# A nanobody against a pentapeptide repeat protein

The target is a pentapeptide repeat protein from Chlorogloeopsis fritschii.

Target sequence: MIEGILEGCNMEGASLRNAGLGDSTIGDTNLRNANLEGCSGEISMINVELTGAVGFRPSIVFAGYRKLTLPDGRFIADWQTEEI

Starting nanobody, numbered sequentially along the chain: QVQLQESGGGLVQAGGSLRLSCAASGTIGKILSMGWYRQAPGKERELVAGIFLRDYTVYADSVKGRFTISRDNAKNTVYLQMNSLKPEDTAVYYCAVVIRSPTRPYSADVYWGQGTQVTVSS

Structure prediction before any mutation:
Amino acid sequence: MIEGILEGCNMEGASLRNAGLGDSTIGDTNLRNANLEGCSGEISMINVELTGAVGFRPSIVFAGYRKLTLPDGRFIADWQTEEI
Amino acid sequence: QVQLQESGGGLVQAGGSLRLSCAASGTIGKILSMGWYRQAPGKERELVAGIFLRDYTVYADSVKGRFTISRDNAKNTVYLQMNSLKPEDTAVYYCAVVIRSPTRPYSADVYWGQGTQVTVSS
């Protein structure tokens, strides 16, 4: 279970499969090609790279996001201006 | 069900300071994030500062080192301390509060304040 702040990490290819992320903010973190299948929690993502990640669902970041690169490579500058 | 009360705007000389407040009241579920946006005439609304879960804060590059966001959890209130103000900070400032939806799974509702004018004169 991950709760709190995860900042400035290189987690390329990491497995977070079925992780309970709780109330967390992930910032300045590389999650390229990571496995997010089954992740749960109320999560914000700020300046996070998800290109190639699997198992990402928009509901994972309903707590907020900014500067988010989605698994398909699309870049979202701010959550209020574009839906995933 | 949720009301936001903003205060603290006004007219100030360059180099001065202002403190904005935004208090949420009503039937408040879990607050997921709070923040301040601003919009100057002819420009798009931009994020000024945000405070996310676990008090993770973010700032626009143009305000880093001059503005500080904070919150008082007991009062459901977010603050923006604005120091060393410049004419380019002139804008209408809006509070935004994101609250977990009580009825839709994996979803949140966004509430906006009415906006408060900040004018910084040379």

Every structure and outcome here is a computer prediction, not an experimental measurement.

## Around target Glu42

The first mutant is Leu53→Ile + Arg100→Tyr. The binder's Leu53, in CDR2, lies against target Asp23 and Glu42 and makes a backbone hydrogen bond to Thr25, while Arg100, in CDR3, forms a salt bridge with Glu42. Predicted affinity falls. The mutant cannot be placed reliably, so either the lost charge or isoleucine's branching near the backbone could be responsible.

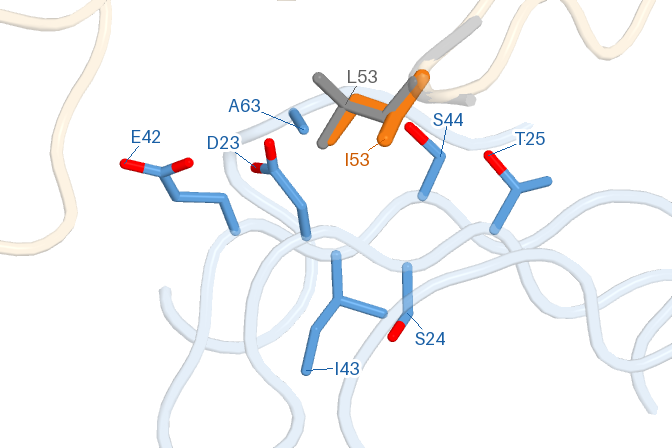
Leu53→Ile near Asp23, Thr25 and Glu42, with the old side chain gray, the new one orange and target residues blue. Each close-up shows one of several predicted models, with close polar atoms joined by dashes; the discussion ignores those that don't recur across predictions.

Leu32→Gly + Arg100→Ser + Tyr106→Arg replaces the side chains touching target Phe62 and Ala63, Glu42, and Ser59, respectively. Predicted affinity is about level, and the starting design stays. Ser100 hydrogen-bonds to Glu42, Gly32 and Arg106 only graze the target, and binder Lys30 loses its salt bridge to Glu42. New hydrogen bonds from binder Ser33 to the Ala63 backbone may compensate.

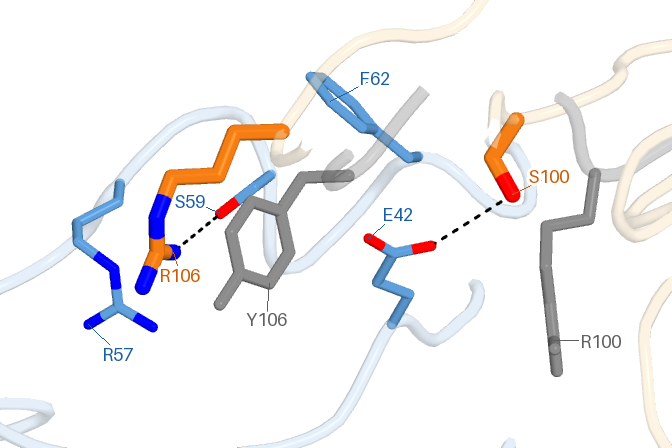
Tyr106→Arg and Arg100→Ser near target Glu42, Ser59 and Phe62.

## Target Ala63 and its surroundings

In Ser33→Asn + Phe52→Tyr + Val110→Leu, the original serine brushes target Ala63, the phenylalanine rests on Ser44, Ile46 and Gly64, and the valine has no steady partner. This mutant comes out ahead in the prediction and becomes the running best. Asn33 hydrogen-bonds to the Ala63 backbone, Tyr52 retains Ser44 and Ile46, and Leu110 reaches Trp79 and Gln80. The longer side chains at 33 and 110 plausibly close gaps, though no substitution can be credited alone.

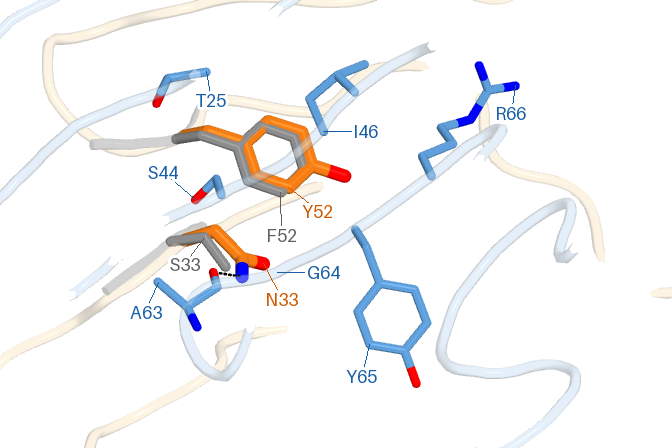
Phe52→Tyr and Ser33→Asn near target Ser44, Ile46 and Ala63.

Next comes Lys30→His + Asn33→Gln + Arg54→His. Lys30 pairs with target Asp23 and Glu42, Asn33 bonds to Ala63, and Arg54 lies along Glu3, Gly4 and Ile5, with a salt bridge to Glu3 and a hydrogen bond to the Asp23 backbone. The combination is expected to hurt. All three replacements make hydrogen bonds, but the salt bridges disappear, and mostly neutral histidines probably suit this acidic surface less well.

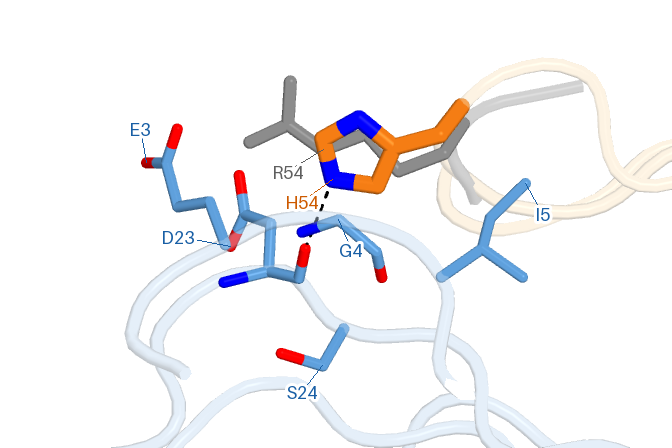
Arg54→His beside target Glu3, Gly4, Ile5 and Asp23.

Lys30→Arg + Leu32→Asn alters the same lysine and the leucine lying against target Phe62 and Ala63. It comes out behind in the prediction. Asn32 bonds to the Phe62 backbone and keeps touching Ala63, but Arg30 pairs only with Glu42. Binder Leu53 and Arg54 also lose packing against Glu42 and Glu3, respectively, which may outweigh the new bond.

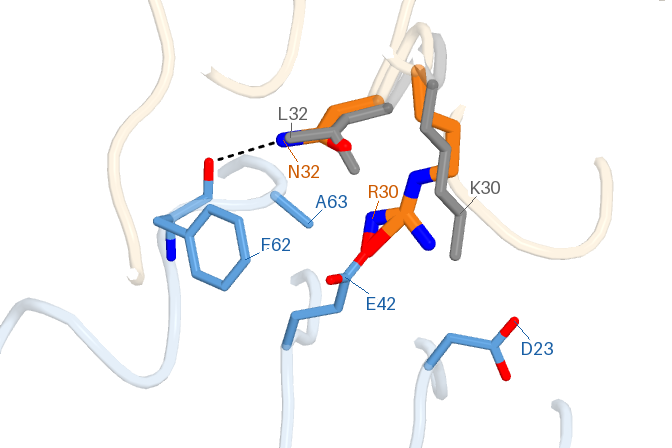
Leu32→Asn and Lys30→Arg near target Asp23, Glu42, Phe62 and Ala63.

Gly29→Ser + Leu32→Asn changes that leucine again, now alongside a glycine with no steady target contact. Predicted affinity rises, and both substitutions join the running best. Asn32 again bonds to the Phe62 backbone, and binder Arg100 and Ala108 settle against Phe62, although Lys30 loses both salt bridges. Ser29 has no steady partner but might influence the shape of CDR1. Since Asn32 also appears in the preceding mutant, its value seems to depend on its neighbors.

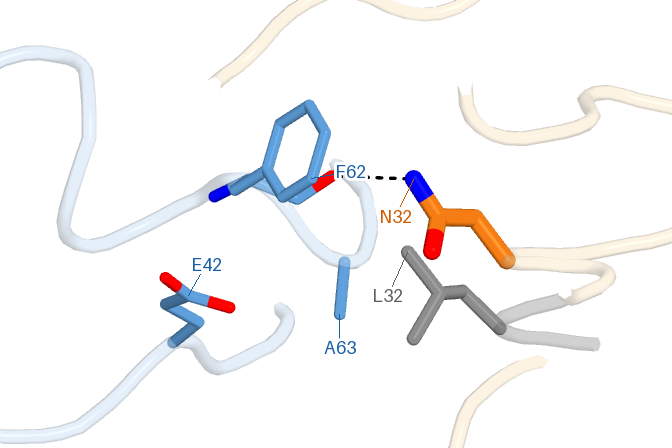
Leu32→Asn near target Glu42, Phe62 and Ala63.

With Asn33→Thr + Val58→Ala, the residues replaced are the asparagine bonded to target Ala63 and a valine skimming Ile46 and Arg66. Predicted affinity falls sharply. Thr33 keeps the bond, Ala58 keeps the light contacts, and binder Lys30 regains its salt bridges. However, binder Asn32 switches from Phe62 to Glu42, Arg100 leaves Phe62, and Tyr56 loses its hydrogen bond to Glu7. The cost may lie in these indirect shifts.

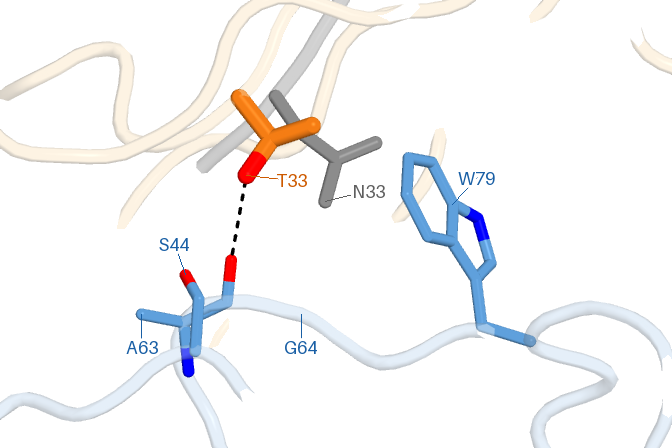
Asn33→Thr near target Ser44, Ala63 and Gly64.

Asn33→Arg + Leu53→Ile + Leu110→Pro involves the binder's contacts with target Ala63, with Asp23 and Thr25, and with Trp79, respectively. The mutant comes out far behind in the prediction, with no dependable binding geometry. Arginine may be too long for position 33 and proline may distort CDR3, while Ile53 has now appeared in two unfavorable combinations.

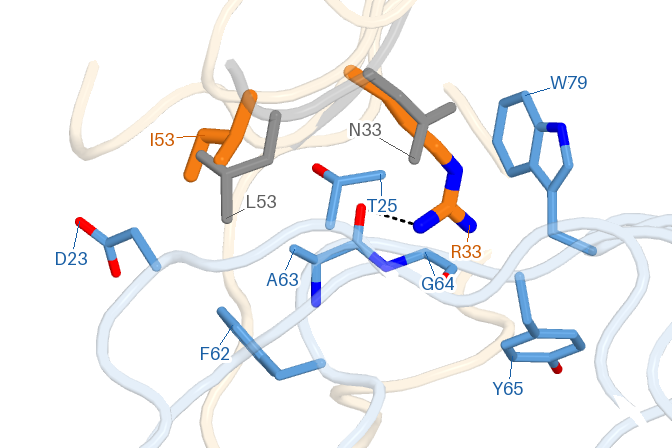
Leu53→Ile and Asn33→Arg near target Asp23, Thr25 and Ala63.

## The CDR2 and CDR3 contact surfaces

Tyr106→Asn + Ala108→Gly shrinks a tyrosine lying on target Glu42 and Ser59 and an alanine touching Phe62. These substitutions are expected to hurt. Asn106 contacts Ser59 and Phe62 but no longer Glu42, and Gly108 only skims Phe62 and Trp79. Reduced nonpolar surface and a more flexible loop are plausible causes.

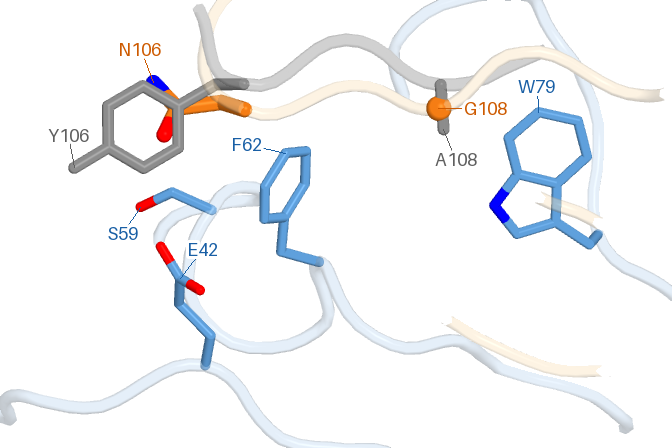
Tyr106→Asn and Ala108→Gly near target Glu42, Ser59 and Phe62.

In Tyr56→Val + Arg100→Asn, the tyrosine spans target Ile5, Glu7, Thr25, Gly27 and Ile46 and hydrogen-bonds to Glu7, while the arginine pairs with Glu42 and leans on Phe62. Predicted affinity falls steeply, and the complex becomes uncertain. Valine probably cannot cover so broad a patch and has no hydroxyl for Glu7. Losing Arg100 may add to the cost, although the earlier mutant with Ser100 holds level.

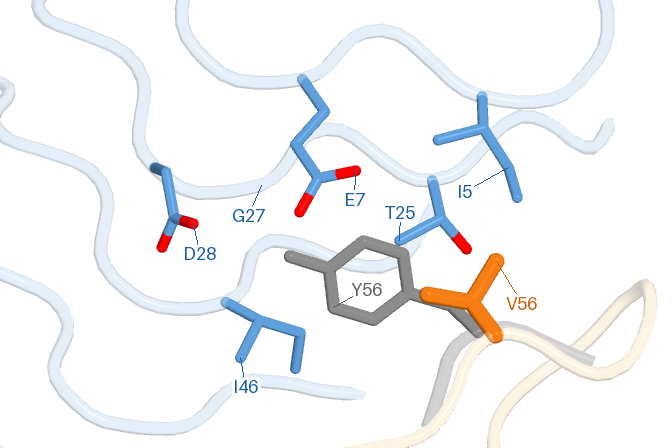
Tyr56→Val, overlaid on the running best's pose, near target Ile5, Glu7, Thr25 and Ile46.

Ala108→Lys + Leu110→Met changes the binder residues resting on target Phe62 and Trp79. In the prediction it comes out well behind. Met110 touches Trp79 and Gln80, but Lys108 finds no steady partner and binder Arg100 slips off Phe62. A long, charged side chain may disturb the packing around that ring.

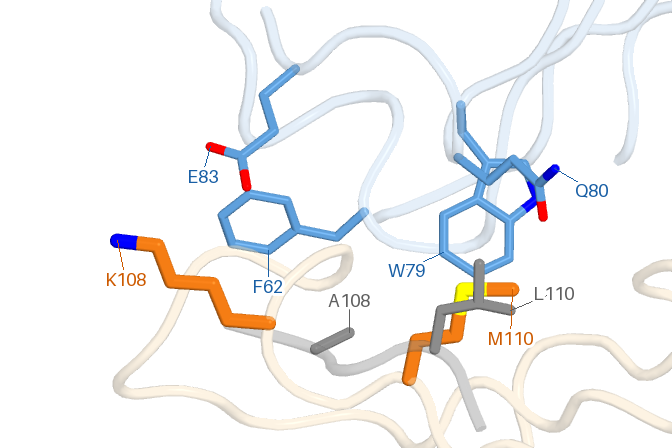
Ala108→Lys and Leu110→Met near target Phe62, Trp79 and Gln80.

Leu53→Lys + Ala108→Leu replaces the leucine at target Asp23 and Thr25 and the alanine at Phe62. The pair is expected to hurt considerably. Lys53 preserves the backbone bond to Thr25 but touches Ala63 instead of Asp23, forming no salt bridge. Leu108 reaches Phe62 and Tyr65, while binder Tyr56 loses Gly27. These contacts do not clearly explain so large a drop.

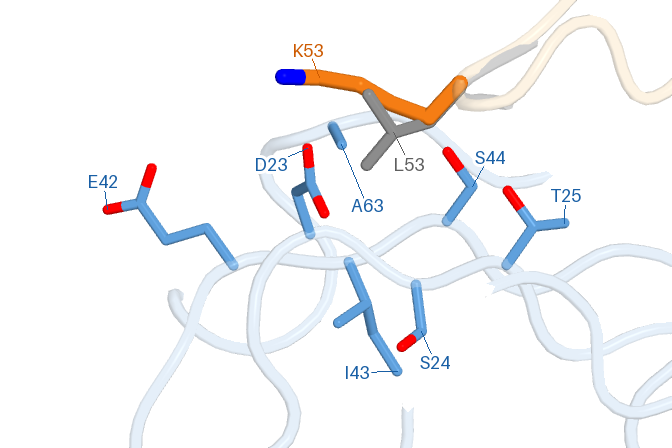
Leu53→Lys near target Asp23, Thr25 and Ala63.

Leu53→Trp + Arg54→Met + Tyr56→Lys rewrites much of CDR2. Leu53 meets target Asp23 and Thr25, Arg54 now forms a salt bridge with Asp23 and lies on Gly4 and Ile5, and Tyr56 covers the strands around Glu7. Predicted affinity falls a long way, and no reliable placement emerges. Added bulk at 53, lost charge at 54 and the missing ring at 56 could each contribute.

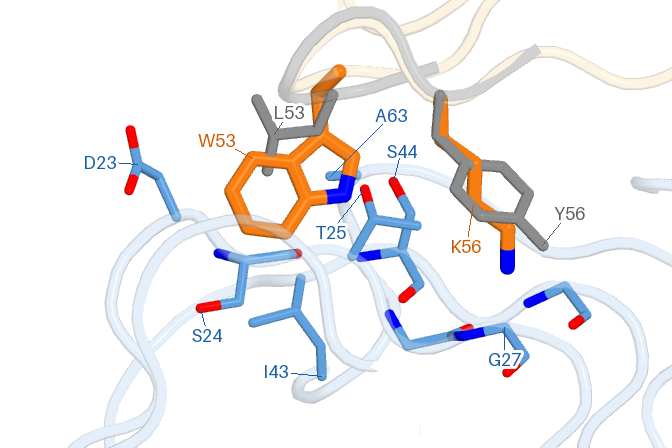
Leu53→Trp and Tyr56→Lys, overlaid on the running best's pose, near target Asp23, Thr25 and Ile46.

For Tyr52→Arg + Leu53→Phe + Leu110→Glu, the old partners are target Ser44 and Ile46, Asp23 and Thr25, and Trp79, respectively. This mutant comes out far behind in the prediction, its position unresolved. Charges at 52 and 110 probably suit the nonpolar Ile46 and Trp79 poorly, and phenylalanine may crowd position 53.

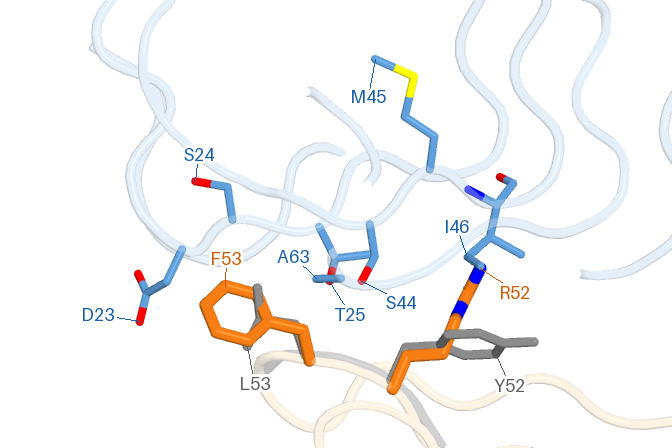
Tyr52→Arg and Leu53→Phe, overlaid on the running best's pose, near target Thr25, Ser44 and Ile46.

## Both sides of target Phe62

Asn32→Lys + Ser107→Gly + Leu110→Tyr replaces the asparagine bonded to the target's Phe62 backbone, a serine grazing Phe62, and the leucine on Trp79. A large fall in affinity is predicted. Lys32 touches Ala63 without making the bond, Gly107 has no steady contact, and Tyr110 only brushes Trp79 and its neighbors. The larger side chains apparently fit less closely than those they replace.

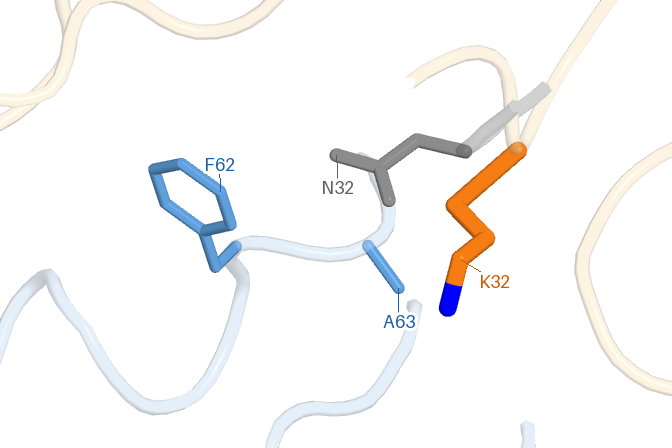
Asn32→Lys beside target Phe62 and Ala63.

Asn32→Ala + Tyr106→Arg removes the same amide and the ring lying on target Glu42 and Ser59. It is expected to hurt badly. Ala32 keeps only Ala63, and Arg106 keeps only Ser59, without pairing with Glu42. Arg106 also occurs in the earlier level mutant, so the lost hydrogen bond to Phe62 is a plausible cause, though the backgrounds differ.

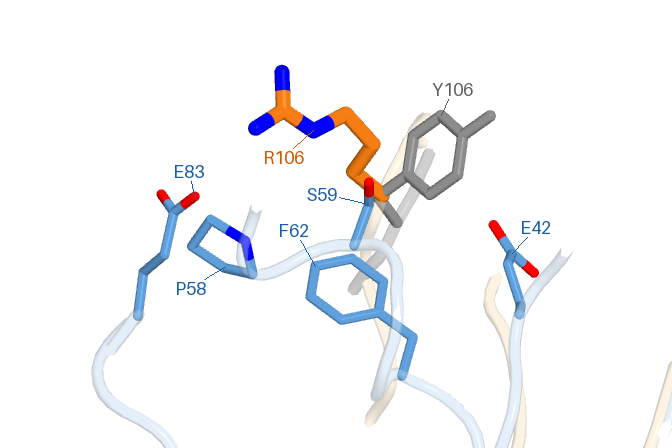
Tyr106→Arg near target Glu42, Ser59 and Phe62.

Asn32→Asp + Tyr106→Met revisits those two contacts, at target Phe62 and at Glu42 and Ser59. Predicted affinity falls markedly. Asp32 touches Ala63 but loses the backbone bond, probably because a carboxylate, unlike an amide, cannot donate a hydrogen to a carbonyl. Met106 lies on Ser59 and Phe62, while binder Ala108 loses Phe62.

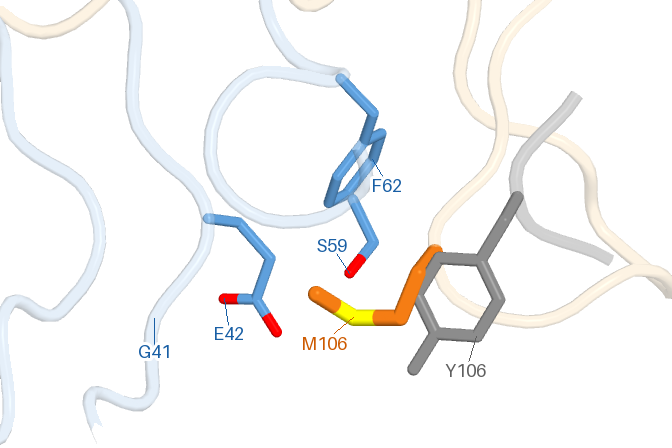
Tyr106→Met near target Glu42, Ser59 and Phe62.

## The target strand carrying Ser44 and Ile46

In Asn33→Gln + Tyr52→Thr, the asparagine bonds to target Ala63 and the tyrosine covers Ser44 and Ile46. The prediction puts the mutant far behind and leaves its placement uncertain. Gln33 can reach Ala63 in an earlier, also unfavorable, mutant, so the missing ring at 52 may account for the greater disruption here.

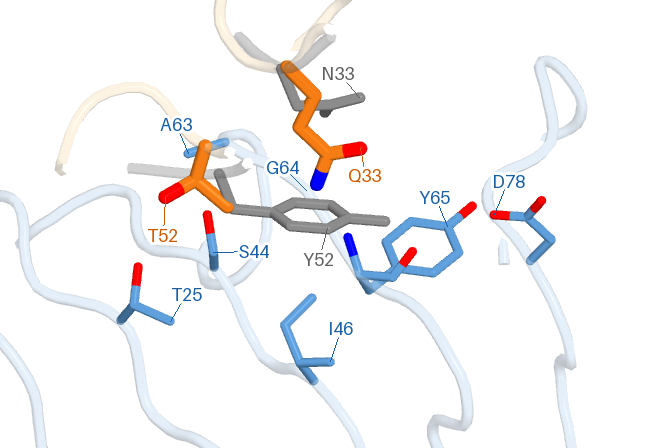
Asn33→Gln and Tyr52→Thr, overlaid on the running best's pose, near target Ser44, Ile46 and Ala63.

Tyr56→Asp + Asp109→Leu + Leu110→Ile changes the tyrosine spanning target Ile5, Glu7 and Ile46, an aspartate skimming Trp79, and the leucine resting on Trp79. It is expected to hurt greatly, and no trustworthy complex results. Asp56 would strip away the aromatic surface and put a negative charge near Glu7, though the CDR3 substitutions may share responsibility.

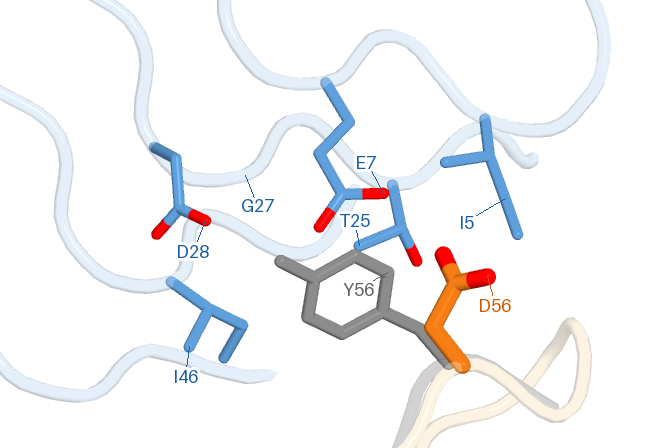
Tyr56→Asp, overlaid on the running best's pose, near target Ile5, Glu7 and Ile46.

## The whole interface

The best design overall carries Gly29→Ser + Leu32→Asn + Ser33→Asn + Phe52→Tyr + Val110→Leu. It comes out far ahead of the start in the prediction, with moderate confidence in the modelled interface.

Final sequence: QVQLQESGGGLVQAGGSLRLSCAASGTISKINNMGWYRQAPGKERELVAGIYLRDYTVYADSVKGRFTISRDNAKNTVYLQMNSLKPEDTAVYYCAVVIRSPTRPYSADLYWGQGTQVTVSS

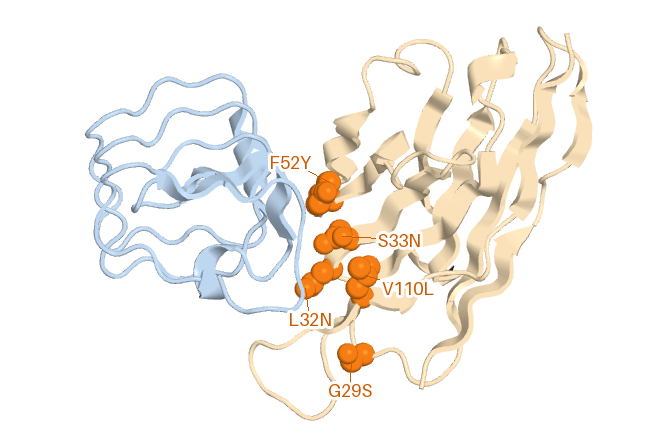
The final complex, with the target pale blue, the binder pale orange and side chains that differ from the start as orange spheres.

Since every mutant combines substitutions, preferences at individual positions are inferences. In CDR2, the predictions favor aromatic rings at 52 and 56 over the target strands around Ile46, with the Tyr56 hydroxyl reaching Glu7. They also favor leucine at 53, whose backbone bonds to target Thr25, and arginine at 54 beside Asp23. In CDR1, they favor small neutral amides, Asn32 and Asn33, bonding to the backbone of target Phe62 and Ala63, with Ser29 accompanying them.

In CDR3, the favored arrangement has Arg100 pairing with target Glu42, Tyr106 over Glu42 and Ser59, a compact Ala108 against Phe62, and Leu110 joining Val98 on Trp79. Framework Tyr37 and Leu47, never varied, meet target Asp78 and Arg66. The predictions argue against small or charged residues at 52 and 56, replacing Leu53, charge at 32, and bulk at 108. They also give little reason to pursue salt bridges from binder Lys30 at the expense of the close fit around target Phe62.